Mutating a minibinder against a fungal adenine phosphoribosyltransferase

The starting design is a 91-residue minibinder built from helices and strands, and the modelling cannot place it on its target with any confidence. That target is adenine phosphoribosyltransferase, a purine salvage enzyme, from a fungus of the leotiomyceta group.

Target sequence: MSQHTASTSPDASSTTQVAGHPSSATSRAAELASLKVKLRGALRQFPDFPSPGILFEDILPIFSDHSTHEALVRCLELHILETLADEKPDVIVGLEARGFLMGPSLALKLGAGFVPVRKRGKLPGPCETQGYEKEYGQDFFQMQSDAIKPGQKVIVIDDIIATGGSAYAAGELIKKMGGNVLGFVFLLELEFLHGRDKLSAPVHTLLTGQETKA

Starting binder: GSSGSGPYRLTVEITDKLSKNDIKAIAYHLWEIAQEDDDAPFNHETRVDGNDFHFEHHSDDKKKLKKAKKKIEKYLKKNFPELKNVDVRIS

Structure prediction before any mutation:
């Protein structure tokens, strides 16, 4: 006799916490959706910037207000639980400079370390270097040589994926050091630049699609 | 027109017909190239009026603009070789 075919009513789900998983997953999905609405509301929009036809979304207001900053960290946590099969990273790698705003608080929440990636010449000590070819030149990105240990699970984070070059370089640096990239996580994406196409691990964007606010 | 902003200006004008997606890609890459070494993401203007695409970036460092000009010309030649009416200049 099964006693935990818990309440089937959506509104009465409070009695299913003992049975566990399906109620918890549904509750997390609903919370995640609510958090995304809150975060999208906090973005400040600048139409036609940097150029006509581009909607620039300023994320800085999220950080200056405790409630939306807390919501961002919780949203990222829930997104990882939802999309990465509850697999926890050992390290969060953040890309210069706005990945540094998002990464450390997420790392603390998840019990992970935080490691920055910067353009060449900006980190002290021995570094691993990765070049990324561009249509008009080359960029170089670095990570300290002892920052990732072989076998460590890593999530790469930044605020926006555009051309994908810095994220690509970060992924290659992690692999070069023996780390396993679980995924790339961004708050926003400039889809018309197709930057995700060059990344070799799952790419997740929290706030997909841009919507002009009324 | 010139409004008395910084002493040097990089200008890109294109009068070939461009799709909306091409306009967005060109505008983004020109902006990225121009501000990259100058670290001045807000010292620019882009306008589109019919087929007239206009981009400019202002700087107090002419050498950085010369580097950007070369990169922009390489970018446009590689990705949009069909364009016939492109002017890239520093003033």
């Amino acid at each position: 006799m099964s006693q935990h075919t818990a309440s089937t009513s959506p509104d009465a789900s409070s009695t299913t916490q003992v049975a566990g998983h399906p109620s918890s997953a549904t509750s997390r999905a609903a919370e995640l959706a609510s958090l995304k609405v809150k975060l999208r509301g906090a973005l400040r929009q600048f139409p036609d910037f940097p150029s006509p036809g581009i909607l620039f979304e300023d994320i800085l207001p999220i950080f200056s207000d405790h409630s939306t900053h807390e919501a961002l960290v919780r949203c990222l946590e829930l997104h990882i639980l939802e999309t990465l099969a509850d697999e926890k990273p050992d390290v969060i790698v953040g890309l210069e400079a706005r990945g540094f705003l998002m990464g450390p608080s997420l790392a603390l929440k998840l019990g992970a370390g935080f490691v920055p990636v910067r353009k060449r010449g900006k980190l002290p000590g021995p570094c691993e270097t990765q070049g990324y070819e561009k249509e008009y030149g080359q960029d170089f990105f670095q990570m300290q040589s002892d920052a990732i240990k072989p076998g460590q699970k890593v999530i790469v984070i930044d605020d926006i994926i555009a051309t994908g070059g810095s994220a690509y370089a970060a992924g290659e640096l992690i692999k070069k050091m023996g780390g396993n990239v679980l995924g790339f996580v961004f708050l926003l994406e400039l889809e018309f630049l197709h930057g995700r196409d060059k990344l070799s691990a799952p790419v997740h964007t929290l706030l997909t699609g841009q919507e002009t606010k009324a | 027109g010139s409004s008395g902003s910084g002493p040097y200006r990089l200008t890109v004008e294109i009068t070939d017909k461009l799709s909306k997606n091409d306009i967005k890609a060109i505008a983004y890459h020109l902006w990225e190239i121009a501000q990259e070494d100058d670290d001045a993401p807000f010292n620019h203007e882009t306008r589109v009026d019919g087929n007239d695409f206009h981009f400019e970036h202002h700087s107090d460092d002419k050498k950085k603009l010369k580097k950007a000009k070369k990169k922009i010309e390489k970018y446009l030649k590689k990705n949009f070789p069909e364009l016939k009416n492109v002017d890239v200049r520093i003033s």

All the structures and binding effects below are computed, and it would take experiments to confirm them. Each candidate is a single mutation of the parent, meaning the best design up to that point, and is judged against it.

1. A27G is predicted to bind far more strongly than the parent. With alanine at this position in helix 1, the binder has no reliable placement, so there are no earlier contacts to compare. With glycine it settles onto the target, and position 27 just grazes S51 in a target loop. Glycine has no side chain, so a reasonable inference is that removing the methyl group lets the helix sit closer to that loop. A27G is carried forward.

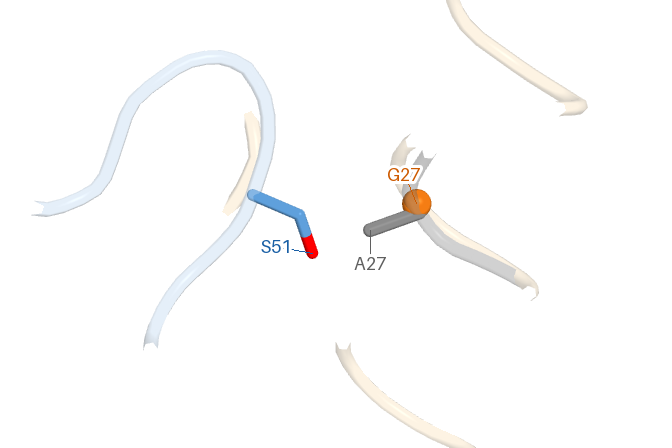
A27G beside target S51, with the old side chain in gray, the new residue in orange and the target in blue. The close-ups each come from a single predicted structure, whose polar contacts are dashed; a bond that most other predictions lack is treated as absent in the text.

2. A25V is a probable improvement in modelled binding. The alanine, also in helix 1, only just reaches target F192, whereas valine packs against it. A branched aliphatic side chain covers more of an aromatic ring than a methyl group can, and that extra buried nonpolar surface likely accounts for the gain. The parent now carries A25V and A27G.

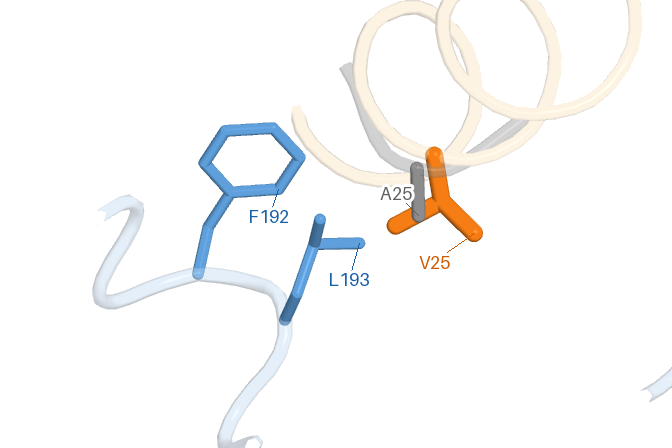
A25V with target F192 and L193.

3. G4L gives a predicted interface that is likely on a par with the parent's. Position 4 lies in a loop near the binder's N-terminus, and neither glycine nor leucine makes a lasting contact with the target from there. The added hydrophobic side chain apparently has nothing on the target to bury itself against. The parent keeps G4.

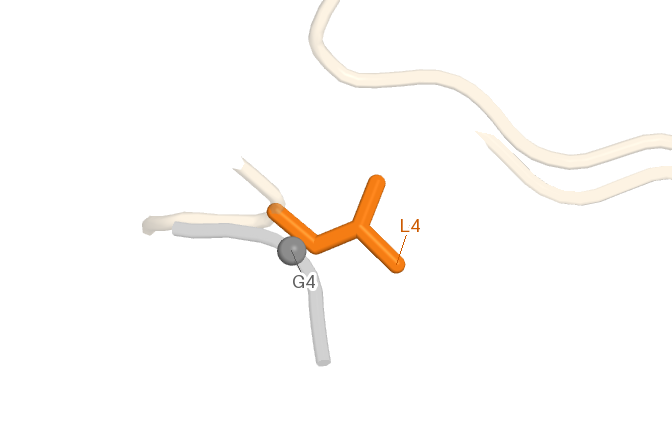
G4L, with no target residue near enough to be drawn.

4. K24S, swapped into the parent, impairs computed binding. The helix 1 lysine lies against target G53, I54 and F192, a reminder that most of a lysine side chain is hydrocarbon. Serine still contacts I54 and F192 and adds a hydrogen bond to the backbone of target P52, but it loses G53. The new bond seems not to repay the packing that the longer chain provides, and K24 stays.

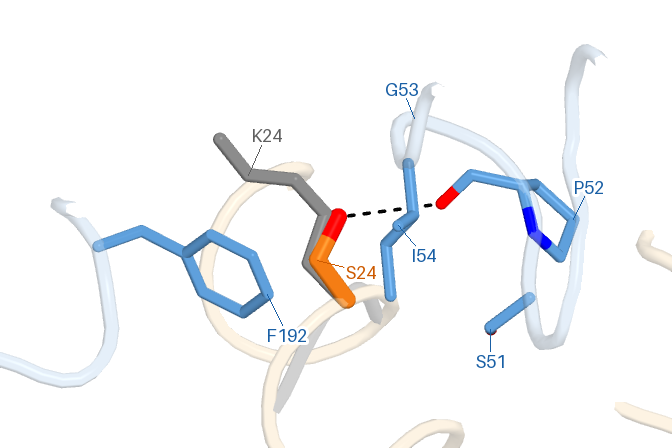
K24S among target S51, P52, G53, I54 and F192.

5. With E32R, binding is expected to hold about level. The glutamate in helix 1 hydrogen-bonds to target Y136, while arginine only brushes that tyrosine, and binder K71 stops packing on it as well. A carboxylate is a natural partner for a tyrosine hydroxyl, so the contacts do not explain why these losses cost so little. The mutation is not adopted.

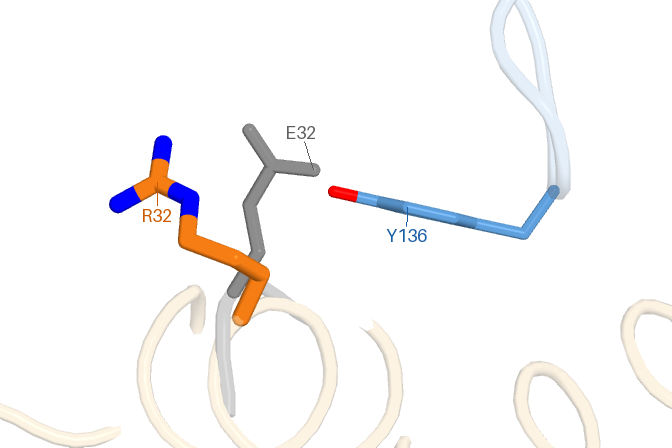
E32R next to target Y136.

6. What G27A does to predicted binding is weaken it sharply. This restores the original helix 1 alanine, now with V25 present. The alanine presses on target S51, which glycine only grazes, but binder I23 loses both its backbone hydrogen bond to S51 and its packing on target P52, and binder V25 comes off target F192. The methyl group appears to act as a wedge, making one contact while prying its neighbors away, which agrees with the first candidate. G27 stays.

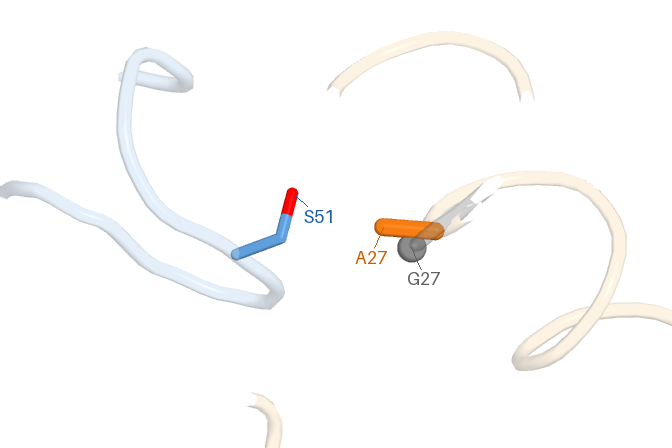
G27A beside target S51.

7. The V48I variant is computed to bind about as strongly as the parent. From strand 2, both valine and isoleucine pack against the ring of target P52. Both are nonpolar and beta-branched, which suits a strand, and the extra carbon seems to add nothing useful. The parent keeps V48.

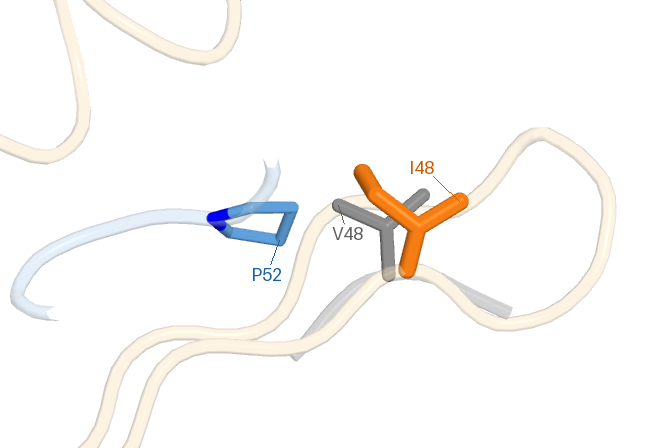
V48I with target P52.

8. T46V is a probable wash in the predictions. The strand 2 threonine hydrogen-bonds to the backbone of target P50 and rests against S51 and P52. Valine has nearly the same shape but no hydroxyl, and it keeps only the P52 contact. In this parent, then, filling the space may matter more than the hydrogen bond. T46 is retained.

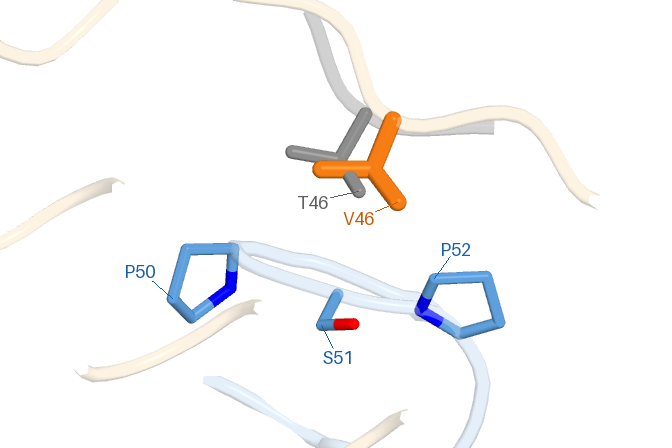
T46V alongside target P50, S51 and P52.

9. I33T gives a modelled interface that is likely worse than the parent's. The helix 1 isoleucine packs against target Y136, and the shorter, more polar threonine hardly reaches it. Lost hydrophobic cover on the ring is the probable cause. Set beside E32R, this suggests that packing on Y136 from position 33 counts for more than hydrogen-bonding to it from position 32. I33 stays.

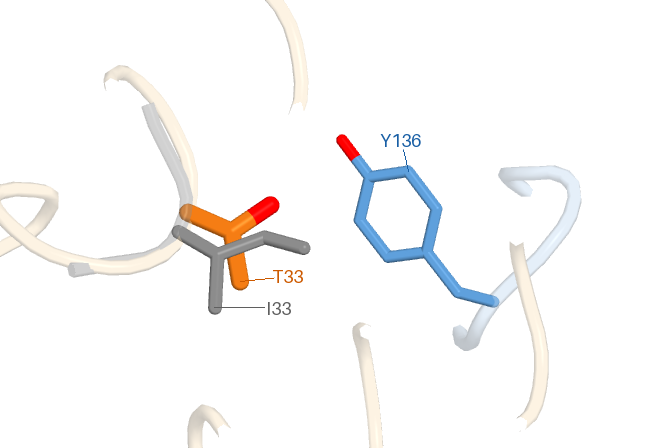
I33T next to target Y136.

10. Putting K78V into the parent does not appreciably alter predicted binding. The lysine in helix 2 makes only glancing contact with target K134 and E135, and valine makes no persistent contact. Despite the nearby glutamate, the lysine forms no salt bridge, so there is presumably little to lose. The parent is unchanged.

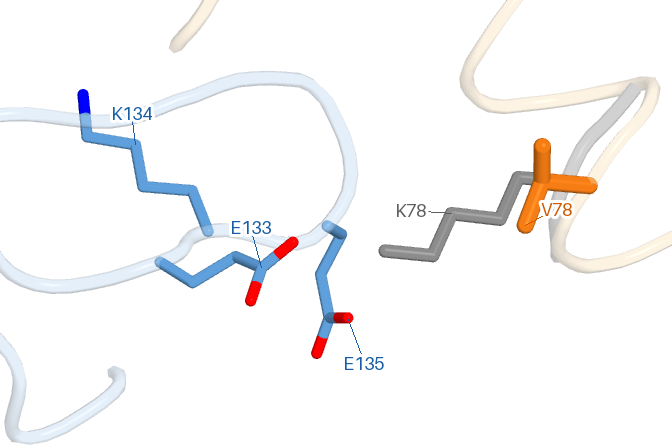
K78V near target E133, K134 and E135.

11. With Y28V, computed binding worsens. The tyrosine reaches out from helix 1 to target P50, L190, F192 and L193, spanning a broad hydrophobic patch. Valine holds on to P50 and F192 but loses both leucines. Being nonpolar is evidently not enough here, and the reach of the ring is the likely difference. Y28 is kept.

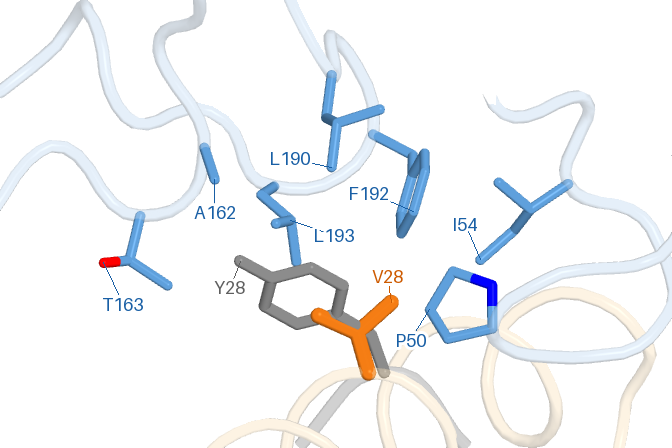
Y28V with target P50, I54, A162, T163, L190, F192 and L193.

12. The expected effect of H29M is to leave binding much as it is. The helix 1 histidine lies against target E135, and methionine lies against the neighboring Y136 instead. This looks like an even trade between two contacts on the same target loop. The parent keeps H29.

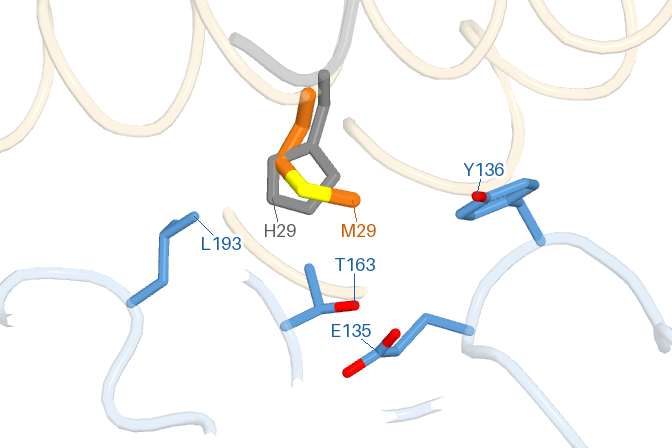
H29M with target E135, Y136, T163 and L193.

13. The V48K variant is predicted to bind less strongly than the parent. Valine in strand 2 sits against target P52, but lysine only skims it. Since isoleucine is tolerated here, the proline ring seems to favor a compact nonpolar partner over a flexible, charged one. V48 stays.

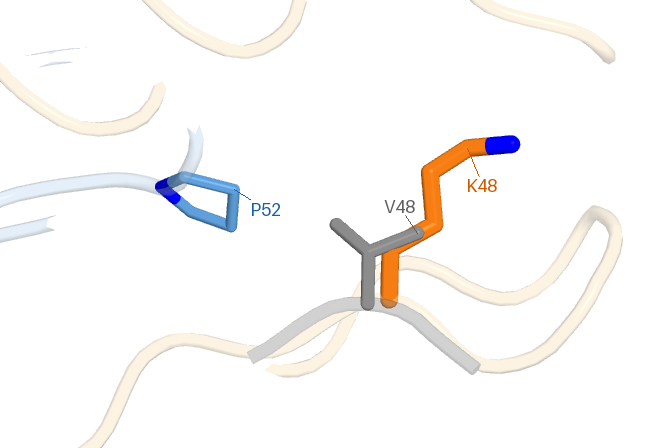
V48K with target P52.

14. H44S is a probable gain in computed binding. The strand 2 histidine packs against target F49 and P50 and hydrogen-bonds to the P50 backbone, while serine makes only faint contact with F49. Elsewhere, though, binder F42 gains packing on target F56. The smaller residue may give the F42 loop room to settle, with the new aromatic contact outweighing what the histidine offers. H44S joins A25V and A27G in the parent.

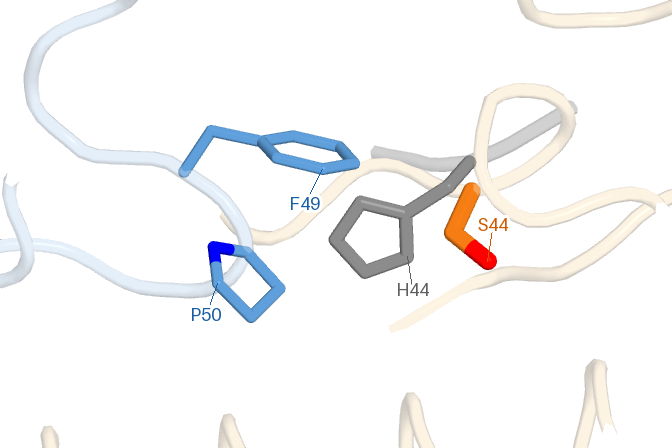
H44S beside target F49 and P50.

15. F53D gives a predicted interface that is likely far worse than the parent's. Binder F53, in strand 3, only grazes target S51, and aspartate has no stable target contact. The larger losses are indirect: binder F42 comes off target F49 and F56, and binder T46 loses its hydrogen bond to the backbone of target P50. The phenylalanine plausibly supports the binder's own structure behind these contacts, which a small charged residue would do poorly. F53 is kept.

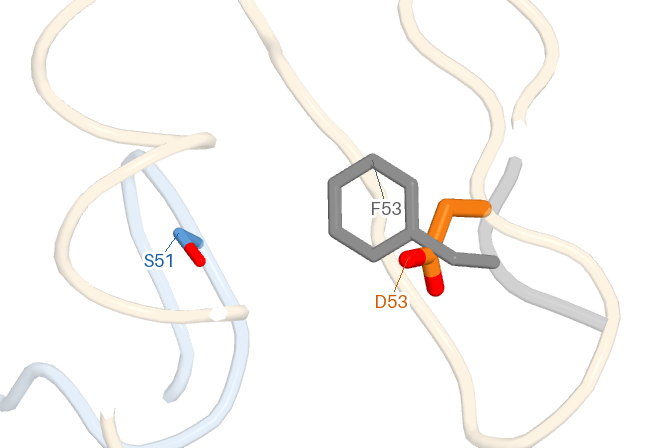
F53D near target S51.

16. F53W, introduced into the parent, impairs modelled binding, though less severely than aspartate. Tryptophan brushes target S51 just as phenylalanine does, so the contacts do not explain the drop. One reading that fits both substitutions is that this strand 3 site needs a nonpolar side chain of about phenylalanine's size. The parent keeps F53.

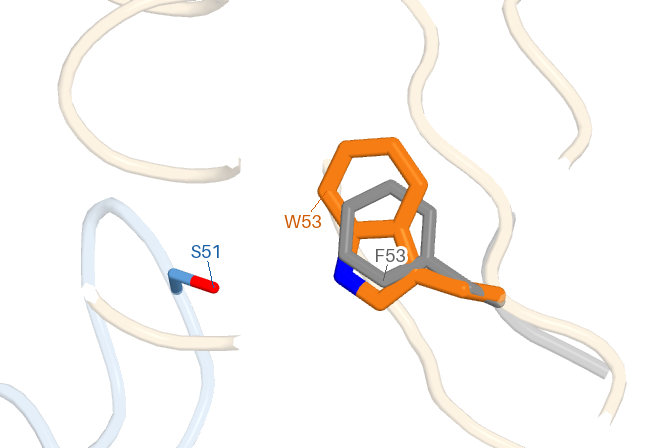
F53W near target S51.

The best design overall is candidate 14, which carries A25V, A27G and H44S. It is predicted to bind far better than the starting design, and its interface is modelled with confidence.

Final binder: GSSGSGPYRLTVEITDKLSKNDIKVIGYHLWEIAQEDDDAPFNSETRVDGNDFHFEHHSDDKKKLKKAKKKIEKYLKKNFPELKNVDVRIS

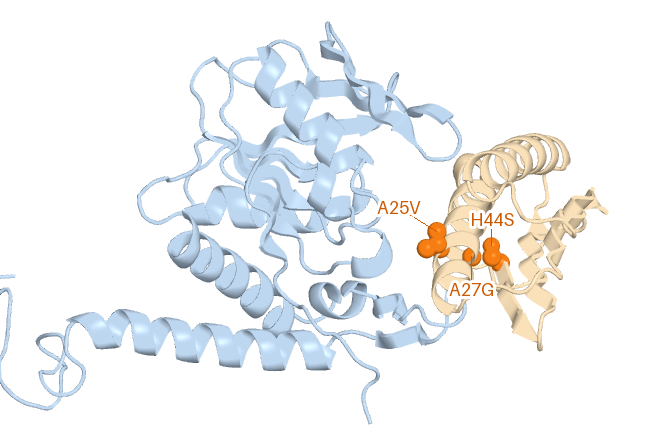
The whole final complex, with the target in pale blue, the binder in pale orange and the side chains that differ from the start as orange spheres.

So what does this target want? The predictions favor a close fit around the target loop running from F49 to I54. Binder I23 hydrogen-bonds to S51 through its backbone, binder W31 covers F49 and P50, and binder F42 packs on F49 and the nearby F56, while binder T46 and V48 meet P52. Around that loop, the favored binder residues are glycine at 27, serine rather than histidine at 44, threonine or valine at 46, and valine or isoleucine at 48, with phenylalanine at 53 in apparent support.

They also favor nonpolar cover on two other target surfaces. The patch around target F192 is served by the long chain of binder K24, valine at 25 and a large ring at 28. Target Y136 is served by isoleucine at 33. Nearby, binder Y75 packs on target E135, and binder E36 forms a salt bridge with target K134 while sitting close to the like-charged D139, though no candidate tests either position.

The changes the predictions argue against are adding even a methyl group at binder position 27, shortening the side chains at 24, 28 or 33, putting lysine at 48, and replacing F53 with a charged or bulkier residue. The substitutions tried at 4, 29, 32 and 78 make little difference. As positions 27 and 44 suggest, a residue that touches the target less can still be favored if it lets the rest of the interface close up.